# Substitutions in a minibinder against a DUF7768 domain-containing protein

The target is a DUF7768 domain-containing protein from Microbacteriaceae.

Target sequence: MSNVTFISAPARESAATATDLAAVKARHPSFKTKVIIESPLASPSKSGLGLNQLYGRAALRDSLLRGEAPMASHMLYAQKFVLDDTDELEREIGMVAGFAWLALVDRVVVYVDRGISNGMREGIRRAEELNVIVEERSIPGWERG

Starting binder: MKDLIKLFKEKIEGLPEKELREMVIEVLENLLEEIPDENGVSLEEVERSLEVVSKMYKEKDKEKK

Computed backbone of the complex, before any changes:
Amino acid sequence: MSNVTFISAPARESAATATDLAAVKARHPSFKTKVIIESPLASPSKSGLGLNQLYGRAALRDSLLRGEAPMASHMLYAQKFVLDDTDELEREIGMVAGFAWLALVDRVVVYVDRGISNGMREGIRRAEELNVIVEERSIPGWERG
Amino acid sequence: MKDLIKLFKEKIEGLPEKELREMVIEVLENLLEEIPDENGVSLEEVERSLEVVSKMYKEKDKEKK
Repeated sequence: MSNVTFISAPARESAATATDLAAVKARHPSFKTKVIIESPLASPSKSGLGLNQLYGRAALRDSLLRGEAPMASHMLYAQKFVLDDTDELEREIGMVAGFAWLALVDRVVVYVDRGISNGMREGIRRAEELNVIVEERSIPGWERG
Repeated sequence: MKDLIKLFKEKIEGLPEKELREMVIEVLENLLEEIPDENGVSLEEVERSLEVVSKMYKEKDKEKK
């Protein structure tokens, strides 16, 4: 069963408790746990888009500080001169390309502090279809209370 | 509104990375140009994001005791 992955949960440390990057490297010399990051990107407002971009980078850092090897394809593909996320076809291409990574990762980590968008729900549904573990996560201090 | 930019200015200047500061400034500038009821982003959430980001880089910017 190539799509079934045994996931260890090696890091329970929050980003706040693991701010020493040298200590992270010492605890995780090879970064074996591969994860897909789900976080929102598209927004009806420029400020919402900007905050989503900041949040996605914070999520990537939080994952790295936990000793994971994160991949956020939506952040990677939606850059200028890569794909235009506001174009429906180009957005779909980016999503389908991102789904190709699901067979290679140990789990999907969904960062939920800014809600779960339709694109995130599609990624979660696809991960479940492929029997990839889905974990919900919050960045310490970012949650709405 | 202009006072809110001044309020965040000190917190933004405390962030260690230039691009990080630029991203936060752009969020605030866009928020000031948008109709607040329609953008879905609140000043409280911007403040929370600044607090989280500051903690993520805390080893570079020691706080005064």

All structures and binding outcomes here are computed predictions, with no experiment behind them.

## V53N

Problem: Does V53N improve the predicted fit to the target?

Solution: No, predicted binding worsens greatly, and the starting design remains the reference. In binder helix 3, V53 only grazes target L54 and W142, yet with asparagine the binder has no reliable placement. A polar amide is probably costly in these nonpolar surroundings.

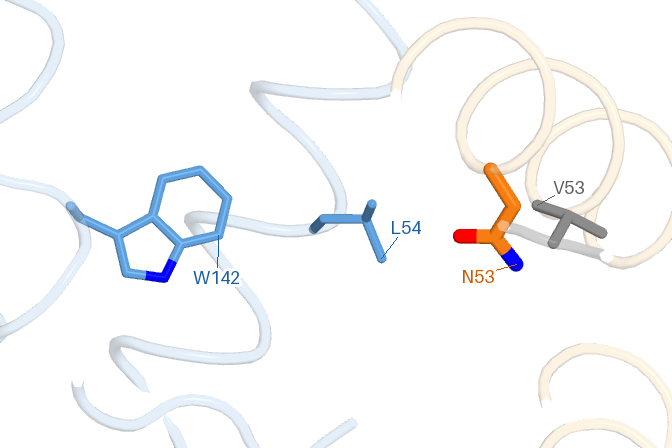
V53N beside target L54 and W142, with the old side chain gray, the new one orange and target residues blue. Throughout, dashed lines are the polar contacts of just the one model drawn; a bond that most other predictions lack is treated as absent in the text.

## P36D

Problem: Is P36D predicted to help or harm binding?

Solution: It helps in the model, and this mutant becomes the reference. Neither residue at this binder loop position holds a target contact. Elsewhere, binder V27 gains packing against target L51 and binder N39 against target P44, while binder E45 stops packing against target L51 and R114. Removing proline's backbone constraint may let the loop settle differently.

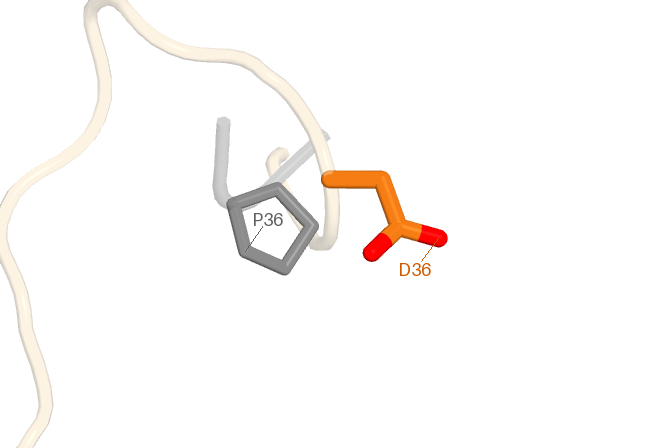
P36D, with no target residue near enough to draw.

## V24I/G40A/V41P/S49G

Problem: Might V24I/G40A/V41P/S49G be expected to bind more poorly?

Solution: No, it is expected to bind better and becomes the reference. In the binder loop, P41 cannot donate valine's backbone hydrogen bond to target S47, but keeps the packing against target S47 and L51 and adds G48. Binder positions 24 and 40 remain marginal contacts, and S49G reduces contact with target W142. Proline may steady the loop, although no single substitution can be credited.

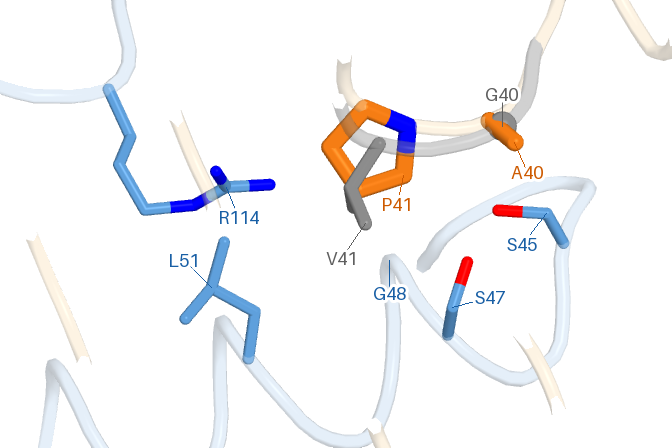
V41P and G40A near target S45, S47, G48, L51 and R114, with the old binder laid onto the new pose.

## L20Q/V27Y/L31T/E45D

Problem: How does L20Q/V27Y/L31T/E45D alter the modelled interaction?

Solution: It is greatly diminished, with no dependable pose predicted, so the reference stays. In the reference's helix 2, L20 grazes target L54, V27 rests against target G50, and L31 against target S47. Binder E45 lightly touches target L51 and R114. Making two leucines polar while enlarging their neighbor may disrupt this helix face.

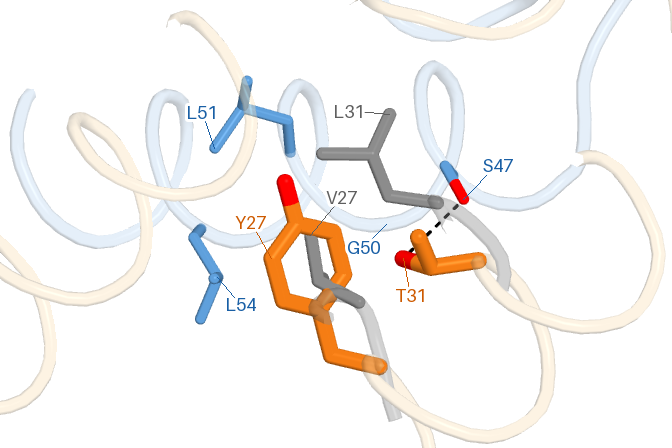
V27Y and L31T with target S47, G50, L51 and L54.

## V53S

Problem: Does V53S improve complementarity with the target?

Solution: No, predicted binding worsens, and valine stays. Binder V53 now packs against target W142, which serine only brushes. Binder R48 also loses its packing and hydrogen bond with that tryptophan, and binder M56 leaves target A58. Together with V53N, this suggests that the position needs a nonpolar side chain.

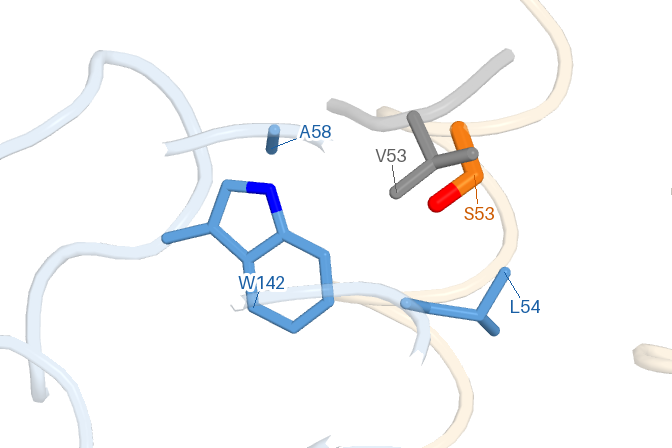
V53S with target L54, A58 and W142.

## E19D

Problem: Plainly, does E19D help or harm predicted binding?

Solution: Neither, really, and the reference is kept. E19, in binder helix 2, forms a salt bridge with target R57 that the shorter aspartate does not. The pair appears to contribute little, perhaps because water competes for both charges.

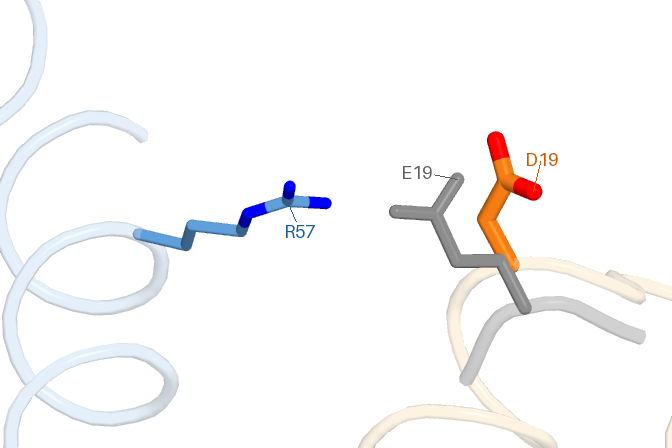
E19D with target R57.

## G14K/E17D/L31F

Problem: Is poorer binding expected from G14K/E17D/L31F?

Solution: No, better binding is predicted, and all three substitutions carry forward. Binder loop positions 14 and 17 make no lasting target contact before or after. In helix 2, F31 touches target S47 less than leucine does. The contacts do not explain the gain.

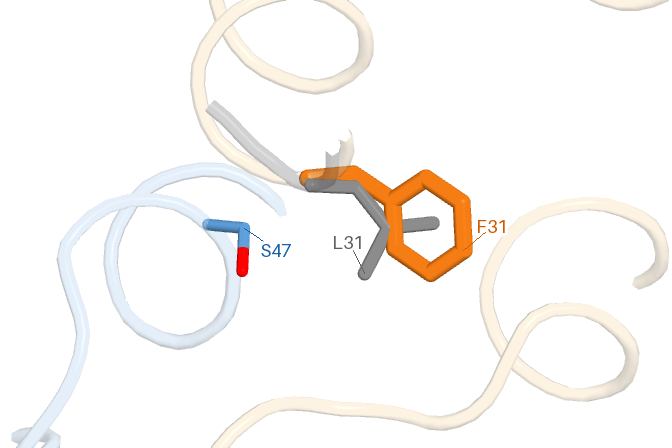
L31F with target S47.

## E34Q

Problem: What does E34Q do to the interaction with the target?

Solution: The predicted interaction is diminished, so glutamate stays. From binder helix 2, both residues hydrogen-bond to the backbone of target K46 and S47 and to the S47 side chain. Glutamine loses packing against target K46, and binder E45 loses its salt bridge with target R114. A charged carboxylate probably accepts these hydrogen bonds more strongly than a neutral amide.

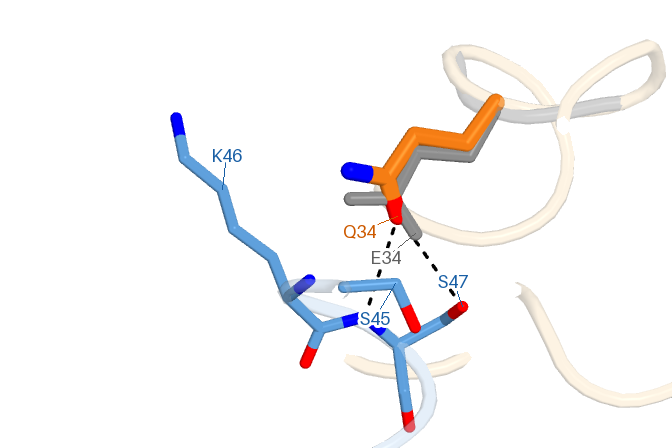
E34Q with target S45, K46 and S47.

## M23V

Problem: Does M23V make the two surfaces fit better?

Solution: No, computed binding worsens, and the mutant is set aside. M23 stretches from binder helix 2 across target Q53, L54 and R57, whereas valine reaches only L54. The salt bridge from binder E19 to target R57 also disappears. A short, branched side chain seems unable to cover this patch.

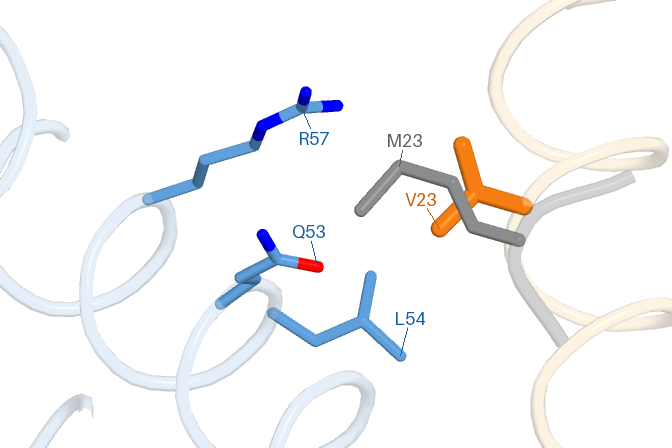
M23V with target Q53, L54 and R57.

## N30D/R48D/M56A/K60I

Problem: Does N30D/R48D/M56A/K60I help or harm modelled binding?

Solution: It harms it greatly, leaving no credible predicted pose, and the reference stands. In the reference, N30 lies against target K46 and S47. Along binder helix 3, R48 meets target W142, M56 meets target A58 and R61, and K60 meets target R61. Lost packing and added negative charge could both contribute.

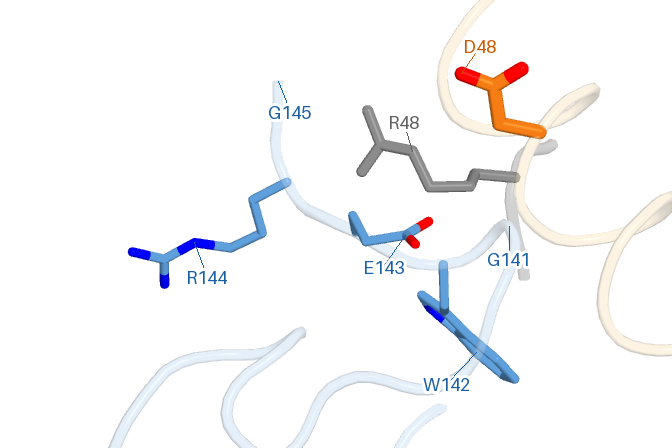
R48D near target G141, W142, E143, R144 and G145, with the mutant laid onto the earlier design's pose.

## K60I

Problem: Might K60I alone be expected to weaken binding?

Solution: No, similar binding is predicted, and lysine is retained. Either side chain packs from binder helix 3 against target R61, so the charge appears dispensable. New contacts from binder V53 and E63 bring no net benefit. The previous mutant's decline therefore probably involves its other substitutions.

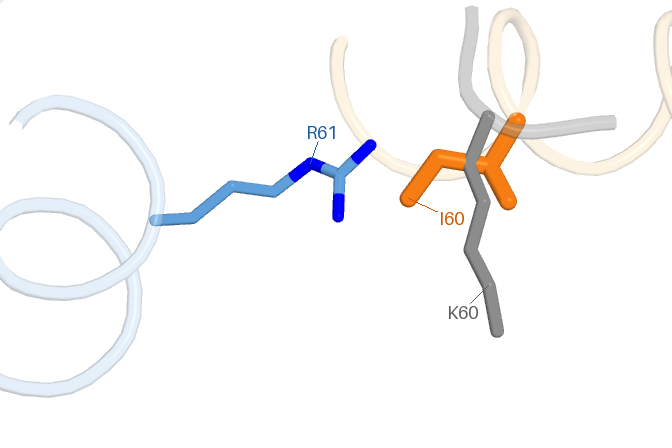
K60I near target R61, with the old binder laid onto the new pose.

## V46N

Problem: How does V46N change the interaction?

Solution: The computed interaction is diminished, and valine stays. In binder helix 3, V46 grazes target L51, and asparagine skims both that residue and target S47. Binder V27 and V53 gain packing, but binder E45 loses its salt bridge with target R114. An amide may be poorly suited to the edge of this leucine patch.

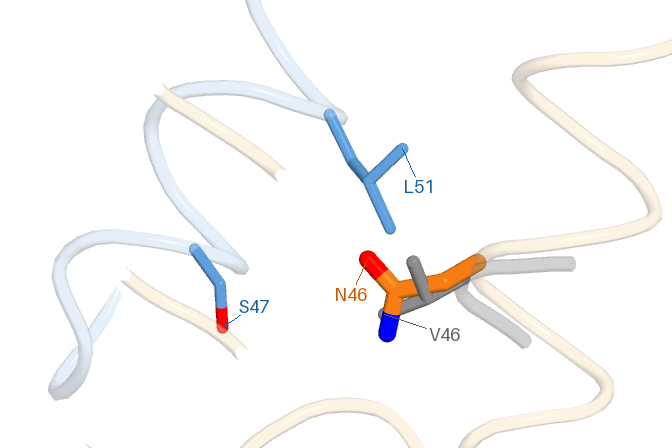
V46N with target S47 and L51.

## R48K

Problem: Does R48K improve complementarity at the interface?

Solution: No, predicted binding is essentially unchanged, and arginine is kept. In binder helix 3, lysine preserves the packing against target W142 and adds a hydrogen bond to the backbone of target E143. Either long, positive side chain seems able to lie along the ring.

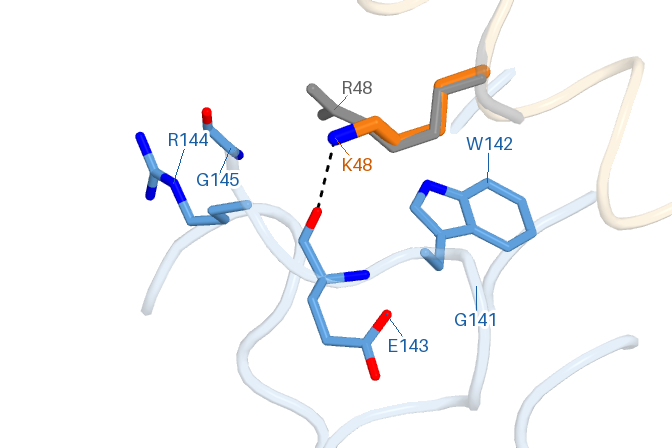
R48K with target G141, W142, E143, R144 and G145.

## L20A/E34D/A40D/E45G

Problem: Is L20A/E34D/A40D/E45G expected to help or harm?

Solution: It harms predicted binding severely and is not kept. No trustworthy complex emerges. In the reference, E34 hydrogen-bonds to target K46 and S47, E45 pairs with target R114, and binder L20 and A40 make only glancing contacts. Aspartate may be too short at position 34, and glycine may loosen helix 3, but these effects cannot be separated.

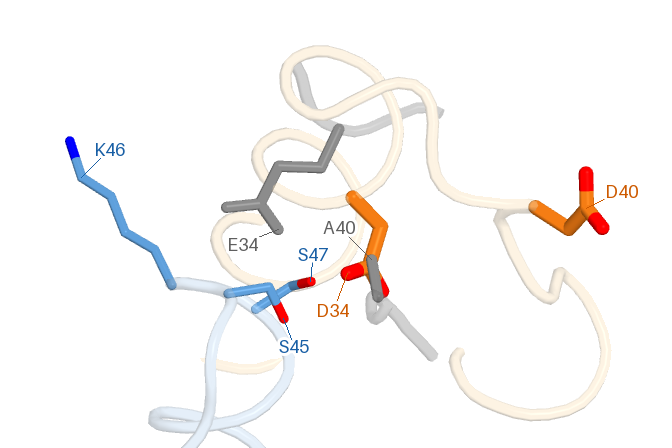
E34D and A40D near target S45, K46 and S47, with the mutant laid onto the earlier design's pose.

## S54I

Problem: Might the S54I mutant bind more poorly in the model?

Solution: No, it is predicted to bind better and becomes the reference. Binder position 54, in helix 3, has no persistent target contact with either side chain. However, binder V53 gains packing against target L54, and binder E63 gains a salt bridge with target R61. Isoleucine may act indirectly, by stabilizing or repositioning the helix.

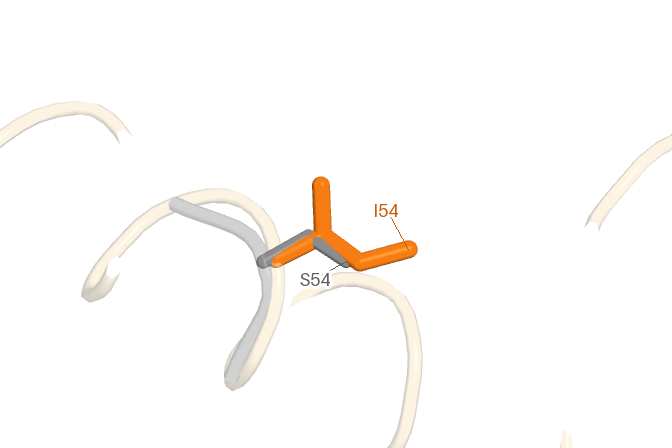
S54I, with the old binder laid onto the new pose and no target residue near enough to draw.

## L20V/M23S/V27F

Problem: How does L20V/M23S/V27F affect the interaction?

Solution: The predicted interaction is diminished, so the reference stays. In binder helix 2, F27 extends valine's contact with target G50 to S47, L51 and L54. However, binder V20 loses touch with the target, S23 only brushes target R57, and binder E19 and E63 lose their salt bridges. As M23V suggests, losing methionine may outweigh the ring's added contacts.

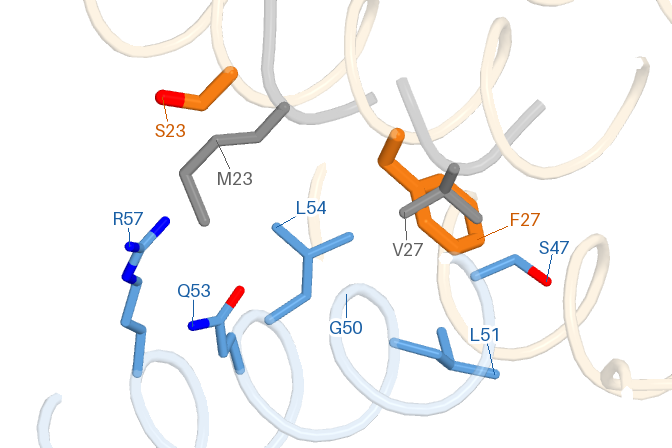
V27F and M23S with target S47, G50, L51, Q53, L54 and R57.

## N30Q/F31L/P41M

Problem: Does N30Q/F31L/P41M improve the fit to the target?

Solution: No, predicted binding worsens sharply, and the mutant is dropped. Binder Q30 keeps contact with target K46 and S47, binder L31 packs against target S47, and loop residue M41 trades target L51 for R114. Binder M23, E34 and R48 each lose some contact. Removing proline may unsettle the loop, though the contacts hardly explain so large a decline.

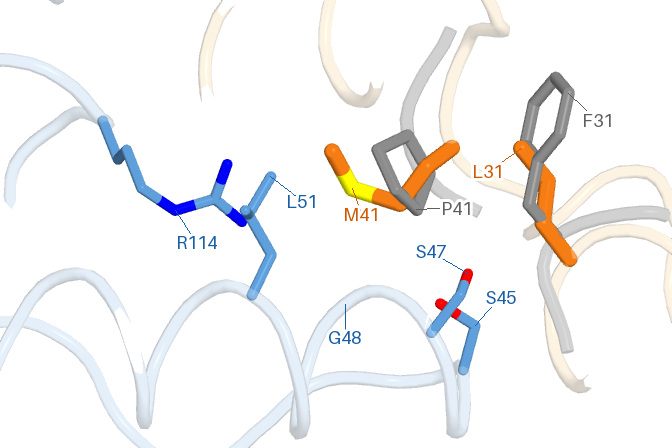
P41M and F31L with target S45, S47, G48, L51 and R114.

## What this target wants from a binder

The best design carries G14K/E17D/V24I/L31F/P36D/G40A/V41P/S49G/S54I. Its interface is modelled with confidence, and it is predicted to bind far better than the start.

Final binder: MKDLIKLFKEKIEKLPDKELREMIIEVLENFLEEIDDENAPSLEEVERGLEVVIKMYKEKDKEKK

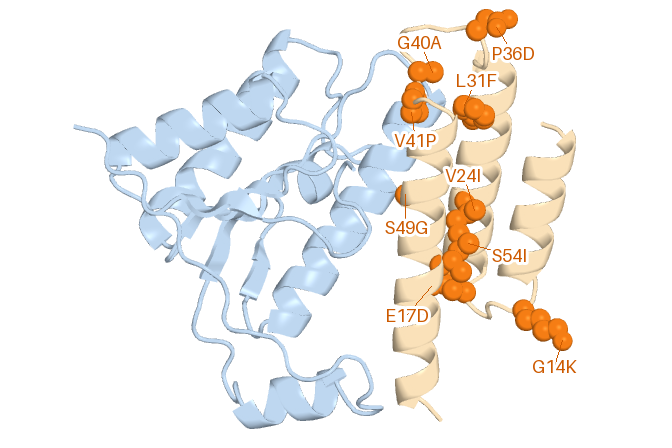
The final complex, with the target pale blue, the binder pale orange and side chains that differ from the start as orange spheres.

The predictions favor a long nonpolar side chain at binder position 23, spanning target Q53, L54 and R57, and glutamate at 34, facing the backbone of target K46 and S47. They favor valine over the polar residues tried at binder positions 53, beside target L54 and W142, and 46, near target L51. Arginine or lysine serves at binder position 48, against target W142. Binder P41, against target S47, G48 and L51, and binder M56, against target A58 and R61, also appear useful, although neither is tested alone.

Binder positions 19 and 60 tolerate the substitutions tried, while P36D and S54I show that predicted gains can come from residues without steady target contact. The predictions disfavor shortening binder M23, neutralizing E34, or making V46 or V53 polar, even where the original contact looks slight.